The target is an ABM domain-containing protein from the Terrabacteria group.

Target sequence: MAIAIIADVPGQTKEGYEQTIRLLGDALKEAHGFIMHFSYPVEGGWHVVEVWESSRDAAEWFARHVHPNLPPDIKPERHVQELHTLIRR

Starting nanobody binder, numbered sequentially: QVQLVESGGGSVQAGGSLRLSCAASGRTISSYPMAWFRQAPGKERENVAVISRNGIDTYYAESVKGRFTISRDNAKNTVYLQMNSLKPEDTAVYYCAANWGLFGGGNGLSGYLYWGQGTQVTVSS

Predicted starting complex, target first:
């Protein structure tokens, strides 16, 4: 079942986000089950949305590339939403 | 507080190799993505390479791809830059830096909070 990941990253800046994508973006594009990634600034931080073919695929990506690289005090708020409908080109 | 000290700089002929080391004290570097920057006289400081905390993901500036390799040994609290096929345009002061904000460090900084004092690399033709 396809899912969306909705993540709130308090304190993240445009520059910090762009550097993170520069580091991870090529690996993300090649990750098993990856569908799309988009983001935008919010008050006091950054909002990231991803769509994956399964929650397992998203969890494997997070565990390998994101979680080990989080600063010790950073606890991103991630919400997983099962998708009823996904229409893509 | 983290103190970063670079070493391994020096003079070398074009085509040669150097290996830079960055030793950290205070905190372990396993808490941070790490980077090498360089600054030539009269030029802006530029990012040369970045490595993730666990070493799985790396980034290289286009001008150094295929010639430079960043690596880390978290057990030795050290980051390395292997520089091969050196060119005169690689001449610069090289800085090691720790990135705090790359994964949402919470204070709105540009992401590099800790910097070494630099090591000079000179490549003569």

Nothing here is measured in a lab: the structures are computed, and each outcome is called from a model's score for the predicted interface.

Q: What does S31D+R53P+Y59S+G108L do to the binder?

A: The mutant is inferior by the score, and the model cannot place it reliably. In the parent sequence, R53 of CDR2 hydrogen-bonds to the backbone of target P68 and L70, while Y59 rests against target R22. Proline and serine could hardly reproduce these contacts, but the four edits cannot be judged separately.

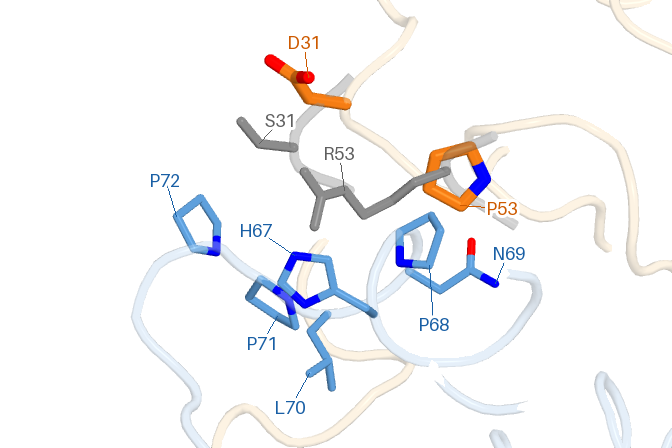
R53P and S31D are shown with target residues H67 through P72, with old side chains gray, new ones orange and the target's residues blue. Dashes in these pictures mark polar contacts in a single prediction; only those that persist from model to model count as bonds in the text.

Q: How does S52T fare in CDR2?

A: Predicted binding is weaker, with no dependable pose. Binder S52 only grazes target L23 and N69. Threonine adds a methyl group that may fit awkwardly among these surroundings, though such faint contacts leave the cause open.

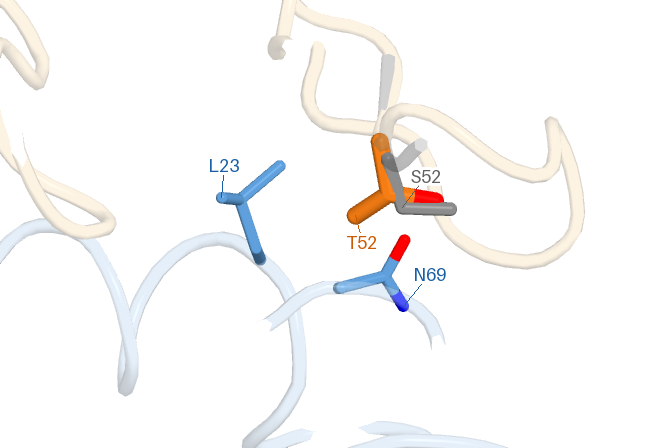
S52T is shown beside target L23 and N69.

Q: What about Y59S alone?

A: It is predicted to be very damaging, and the placement becomes uncertain. The ring of binder Y59 lies along target R22. Serine keeps a hydroxyl but has neither the reach nor the flat surface, which suggests that the ring is an important support.

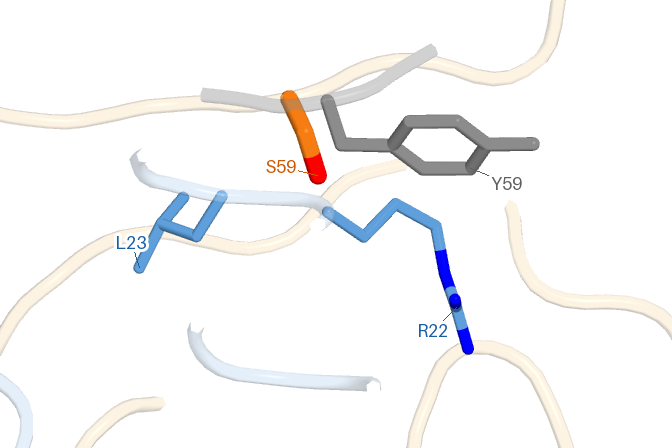
Y59S is shown with target R22 and L23.

Q: What comes of G101R in CDR3?

A: The mutant is superior by the score and becomes the parent sequence. Binder G101 has no steady contact, whereas arginine just reaches target P71, and binder Y59 gains contact with target L23. A positive charge may suit the nearby target D73, although no salt bridge appears in this structure.

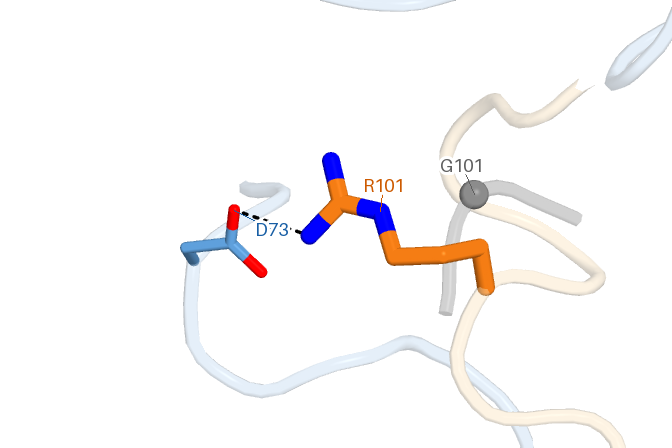
G101R is shown near target D73.

Q: How does the binder respond to G105N+G108V?

A: Predicted binding is weaker. The backbones of these CDR3 glycines hydrogen-bond to target Q12 and E15, respectively, and neither replacement keeps a steady contact. Binder Y59 and F103 also lose touch with target L23, and binder L102 with target Q19. The loop may depend on glycine's freedom to bend.

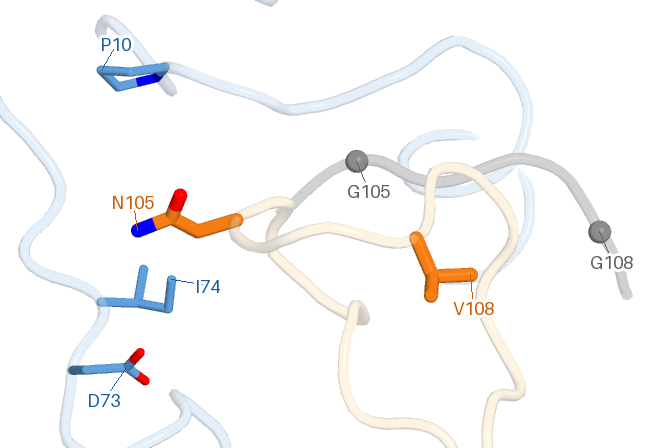
G105N and G108V are shown with target P10, D73 and I74, the old binder overlaid on the new pose.

Q: And G105D?

A: This mutant is inferior by the score. The backbone hydrogen bond from binder position 105 to target Q12 gives way to a faint touch on target G11. Both aspartate and asparagine mutants lack that bond, so the trouble may be having a side chain here, whatever its charge.

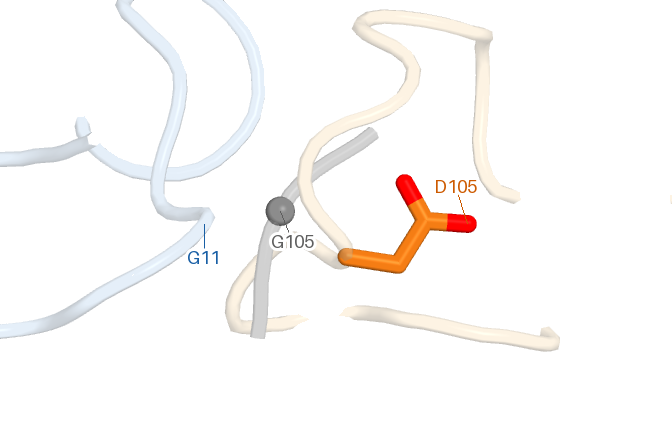
G105D is shown near target G11, the old binder overlaid on the new pose.

Q: What happens with R53H+I56D+D57N+Y59W?

A: Predicted binding is much weaker, and no reliable arrangement emerges. In the parent sequence, binder R53 bonds to target N69 and L70, and I56 leans on target R64. Binder D57 hydrogen-bonds to target H65, and Y59 covers target R22 and L23. Changing reach, charge and bulk together probably disrupts this CDR2 surface, though no single edit can be blamed.

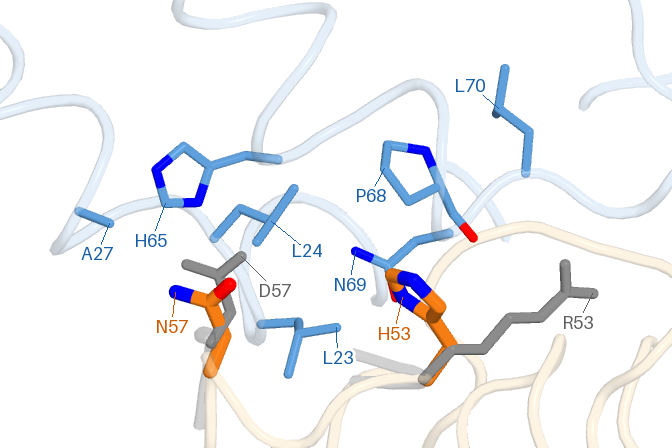
D57N and R53H are shown with target residues including L23, L24, H65 and N69.

Q: What is the effect of P33F+N54E?

A: The pair is predicted to be advantageous and joins the parent sequence. In CDR1, binder P33 has no steady contact, but phenylalanine reaches target N69. In CDR2, N54's hydrogen bond to the target R64 backbone is replaced by E54 brushing target P68.

The pose also shifts. Binder D57 gains a hydrogen bond to target N69, and framework K65 forms a salt bridge with target D26, while binder V50 leaves target L23 and R53 leaves target N69. The new ring plausibly fills open space, but either edit could drive the gain.

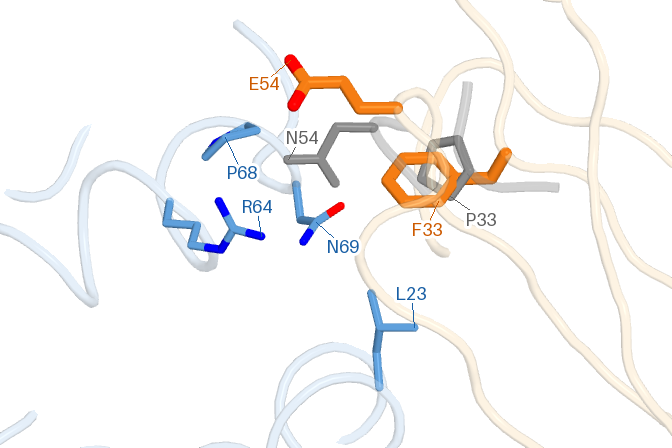
N54E and P33F are shown with target L23, R64, P68 and N69.

Q: Where does D57E+Y59S+L102F+G104T lead?

A: The mutant is far inferior by the score and cannot be positioned with confidence. The edits lengthen binder D57, which bonds to target H65 and N69, and enlarge L102, which sits against target Q19 and L23. They also add bulk at G104, near target E15. Y59S is very damaging alone and may be explanation enough.

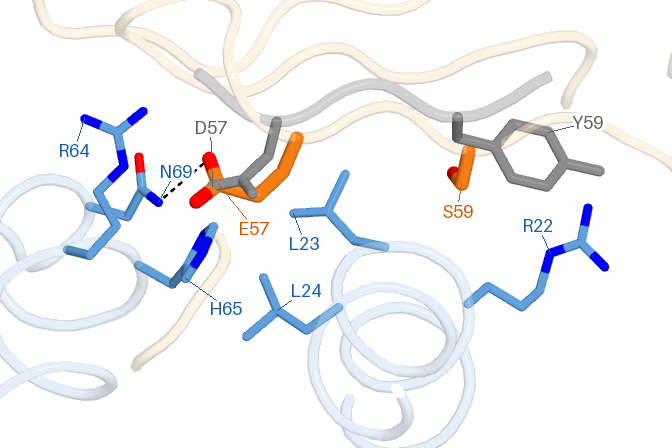
D57E and Y59S are shown with target residues including R22, L23, H65 and N69.

Q: What does N107S do in CDR3?

A: Predicted binding is much stronger, and the edit is carried forward. Neither asparagine nor serine contacts the target steadily, so local contacts do not explain the gain. Elsewhere, binder F33 and V50 meet target L23, and R53 regains its backbone bond to target N69, while binder D57, L102 and F103 each lose a contact. The smaller residue may let the loop settle differently.

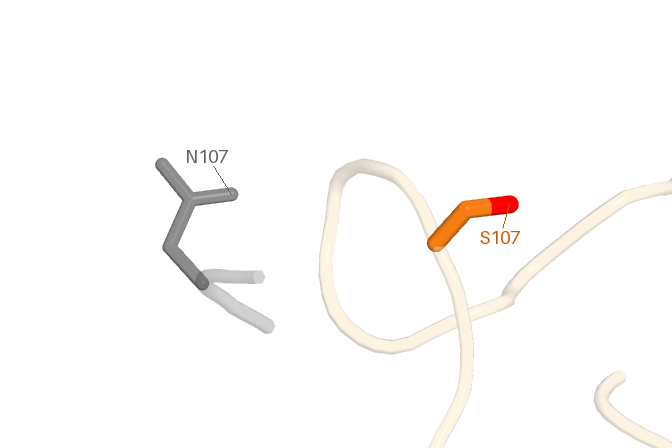
N107S is shown with the old binder overlaid on the new pose and no target residue close enough to draw.

Q: What follows from the reversal R101G?

A: It is predicted to be severely damaging, leaving the pose in doubt. In the current parent sequence, binder R101 lies against target P71 and forms a salt bridge with target D73. Glycine can do neither, which supports the value of a long, positive side chain here.

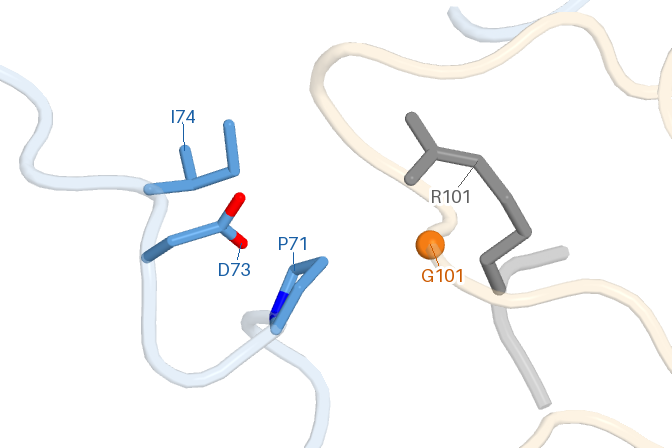
R101G is shown with target P71, D73 and I74.

Q: How does F33Y+R101H+F103H+G104W turn out?

A: Predicted binding is far weaker, with no trustworthy placement. Binder F103 normally nestles among target T20, L23, L24, N69 and L70, a largely nonpolar patch that probably suits histidine less well. Histidine at binder position 101 is unlikely to keep the salt bridge, tryptophan may crowd position 104, and tyrosine adds a hydroxyl near target L23. Their separate effects are unknown.

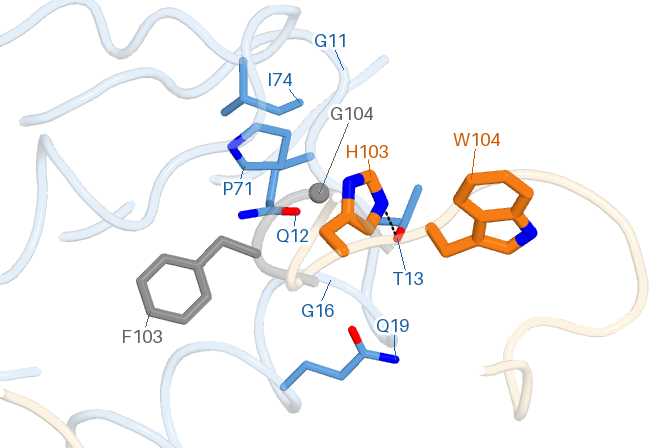
F103H and G104W are shown with target residues including Q12, G16, Q19 and P71.

Q: What does the model make of S52T+L109E?

A: The mutant is far inferior by the score. Binder T52 meets target L23 and N69 more fully than serine does, but neighboring R53 loses its hydrogen bonds to target N69 and L70, and E54 leaves target P68. Position 109 in CDR3 has no steady contact before or after. Closer packing at one spot may come at its neighbors' expense.

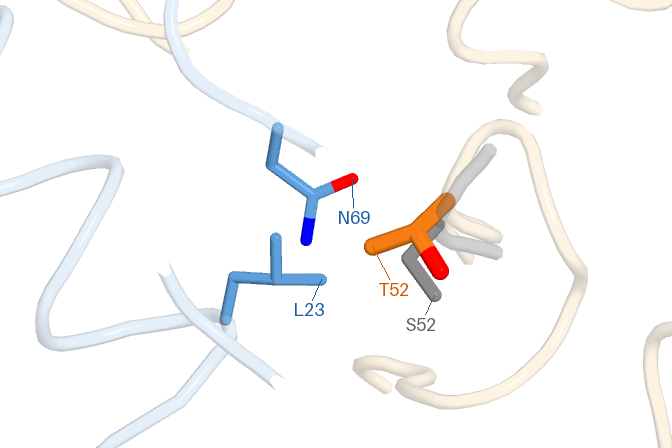
S52T is shown against target L23 and N69.

Q: And L109E by itself?

A: It is predicted to be damaging, though less so than the pair, implying that S52T adds to that loss. Binder position 109 again stays clear of the target, so the effect seems indirect, perhaps through loop shape. Binder V50 loses target L23 and R53 loses target N69, while binder L102 and D57, respectively, pick up those partners.

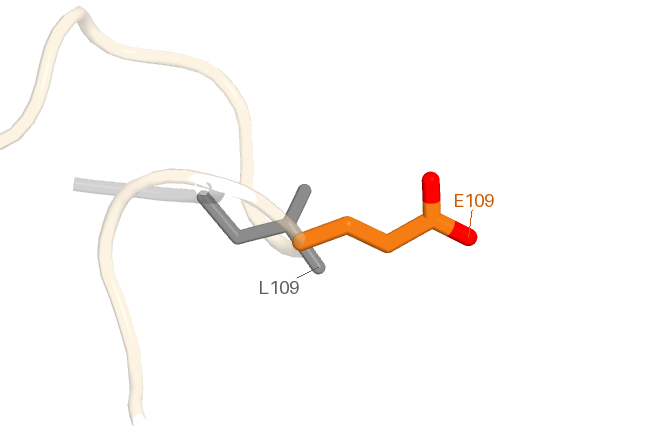
L109E is shown with no target residue close enough to draw.

Q: What results from F33H+R53H+D57Y+T58M?

A: Predicted binding is much weaker, and the model finds no convincing pose. The edits alter binder F33's contact with target L23 and N69, shorten R53 beside the target P68–L70 loop, and put a bulky ring where D57 bonds to target H65. Binder T58 only skims target L23. Any of these changes could contribute.

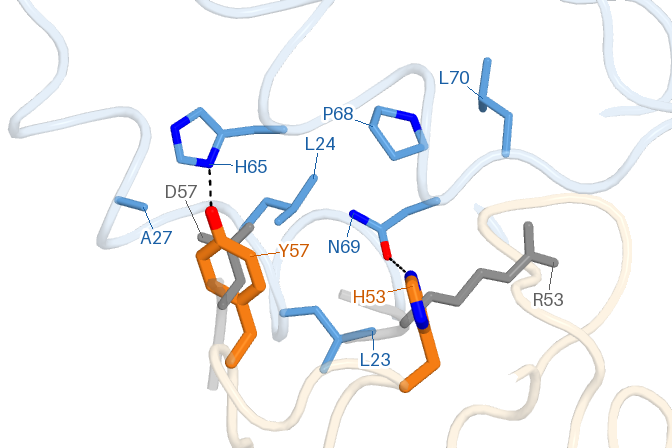
D57Y and R53H are shown with target residues including L23, H65, P68 and N69.

Q: How does S52T+L102G+S110R+L113P compare?

A: It is superior by the score, and all four edits enter the parent sequence. Binder T52 presses against target L23 and N69, while G102 keeps only a trace of leucine's contact with target Q19. Positions 110 and 113 in CDR3 make no steady contact either way.

Binder F103 gains contact with target V66 and a backbone-to-backbone hydrogen bond with target N69, and S107 reaches target R22. Binder D57 loses target L23, and W100 loses target P71. Since S52T is unfavorable in earlier mutants, a reshaped CDR3 may be accommodating it, but no edit can be credited alone.

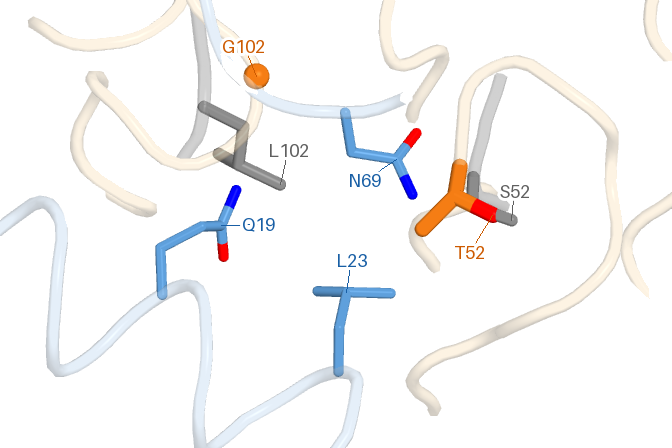
S52T and L102G are shown with target Q19, L23 and N69.

Q: What is the outcome of S107D?

A: Predicted binding is weaker, so serine stays. Binder S107 touches target R22, whereas aspartate forms a salt bridge with it and also contacts target Q19. However, binder N47, in the framework, and Y59 both lose their hydrogen bonds to that arginine. The new charge pair appears to compete with existing partners.

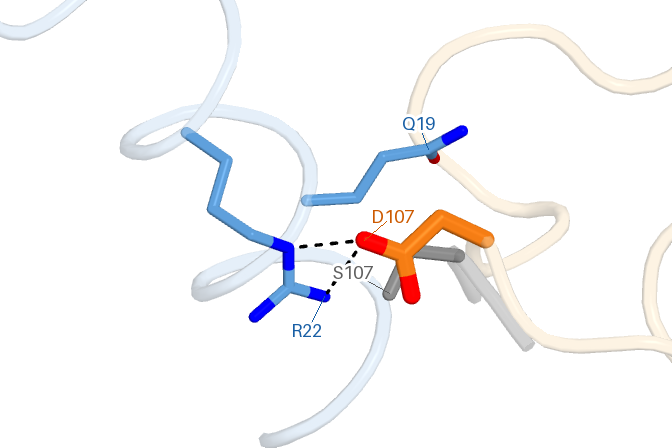
S107D is shown with target Q19 and R22.

The best design overall carries P33F+S52T+N54E+G101R+L102G+N107S+S110R+L113P. It is far superior to the start by the score, and its interface is predicted with confidence.

Final binder sequence: QVQLVESGGGSVQAGGSLRLSCAASGRTISSYFMAWFRQAPGKERENVAVITREGIDTYYAESVKGRFTISRDNAKNTVYLQMNSLKPEDTAVYYCAANWRGFGGGSGLRGYPYWGQGTQVTVSS

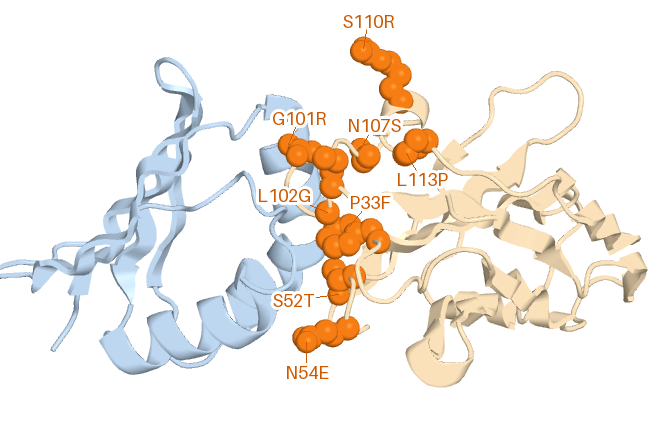
The whole final complex is shown with the target pale blue, the binder pale orange and side chains that differ from the start as orange spheres.

Q: What does this target want from a binder?

A: The predictions favor nonpolar cover around target L23, supplied by binder F33, V50 and F103, with polar anchors around it. Single edits most clearly support a long, positive R101 facing target P71 and D73, an aromatic Y59 against target R22, and a small, neutral S107. Binder R53 bonding to the target P68–L70 backbone and D57 bonding to target H65 also look worth keeping, although they, like F103, are changed only in combinations.

The predictions argue against replacing binder G105, making L109 acidic, or adding an aspartate at 107 that competes for target R22. Threonine at binder position 52 is favored only alongside the accompanying CDR3 edits, so a new contact is best judged together with what its neighbors lose.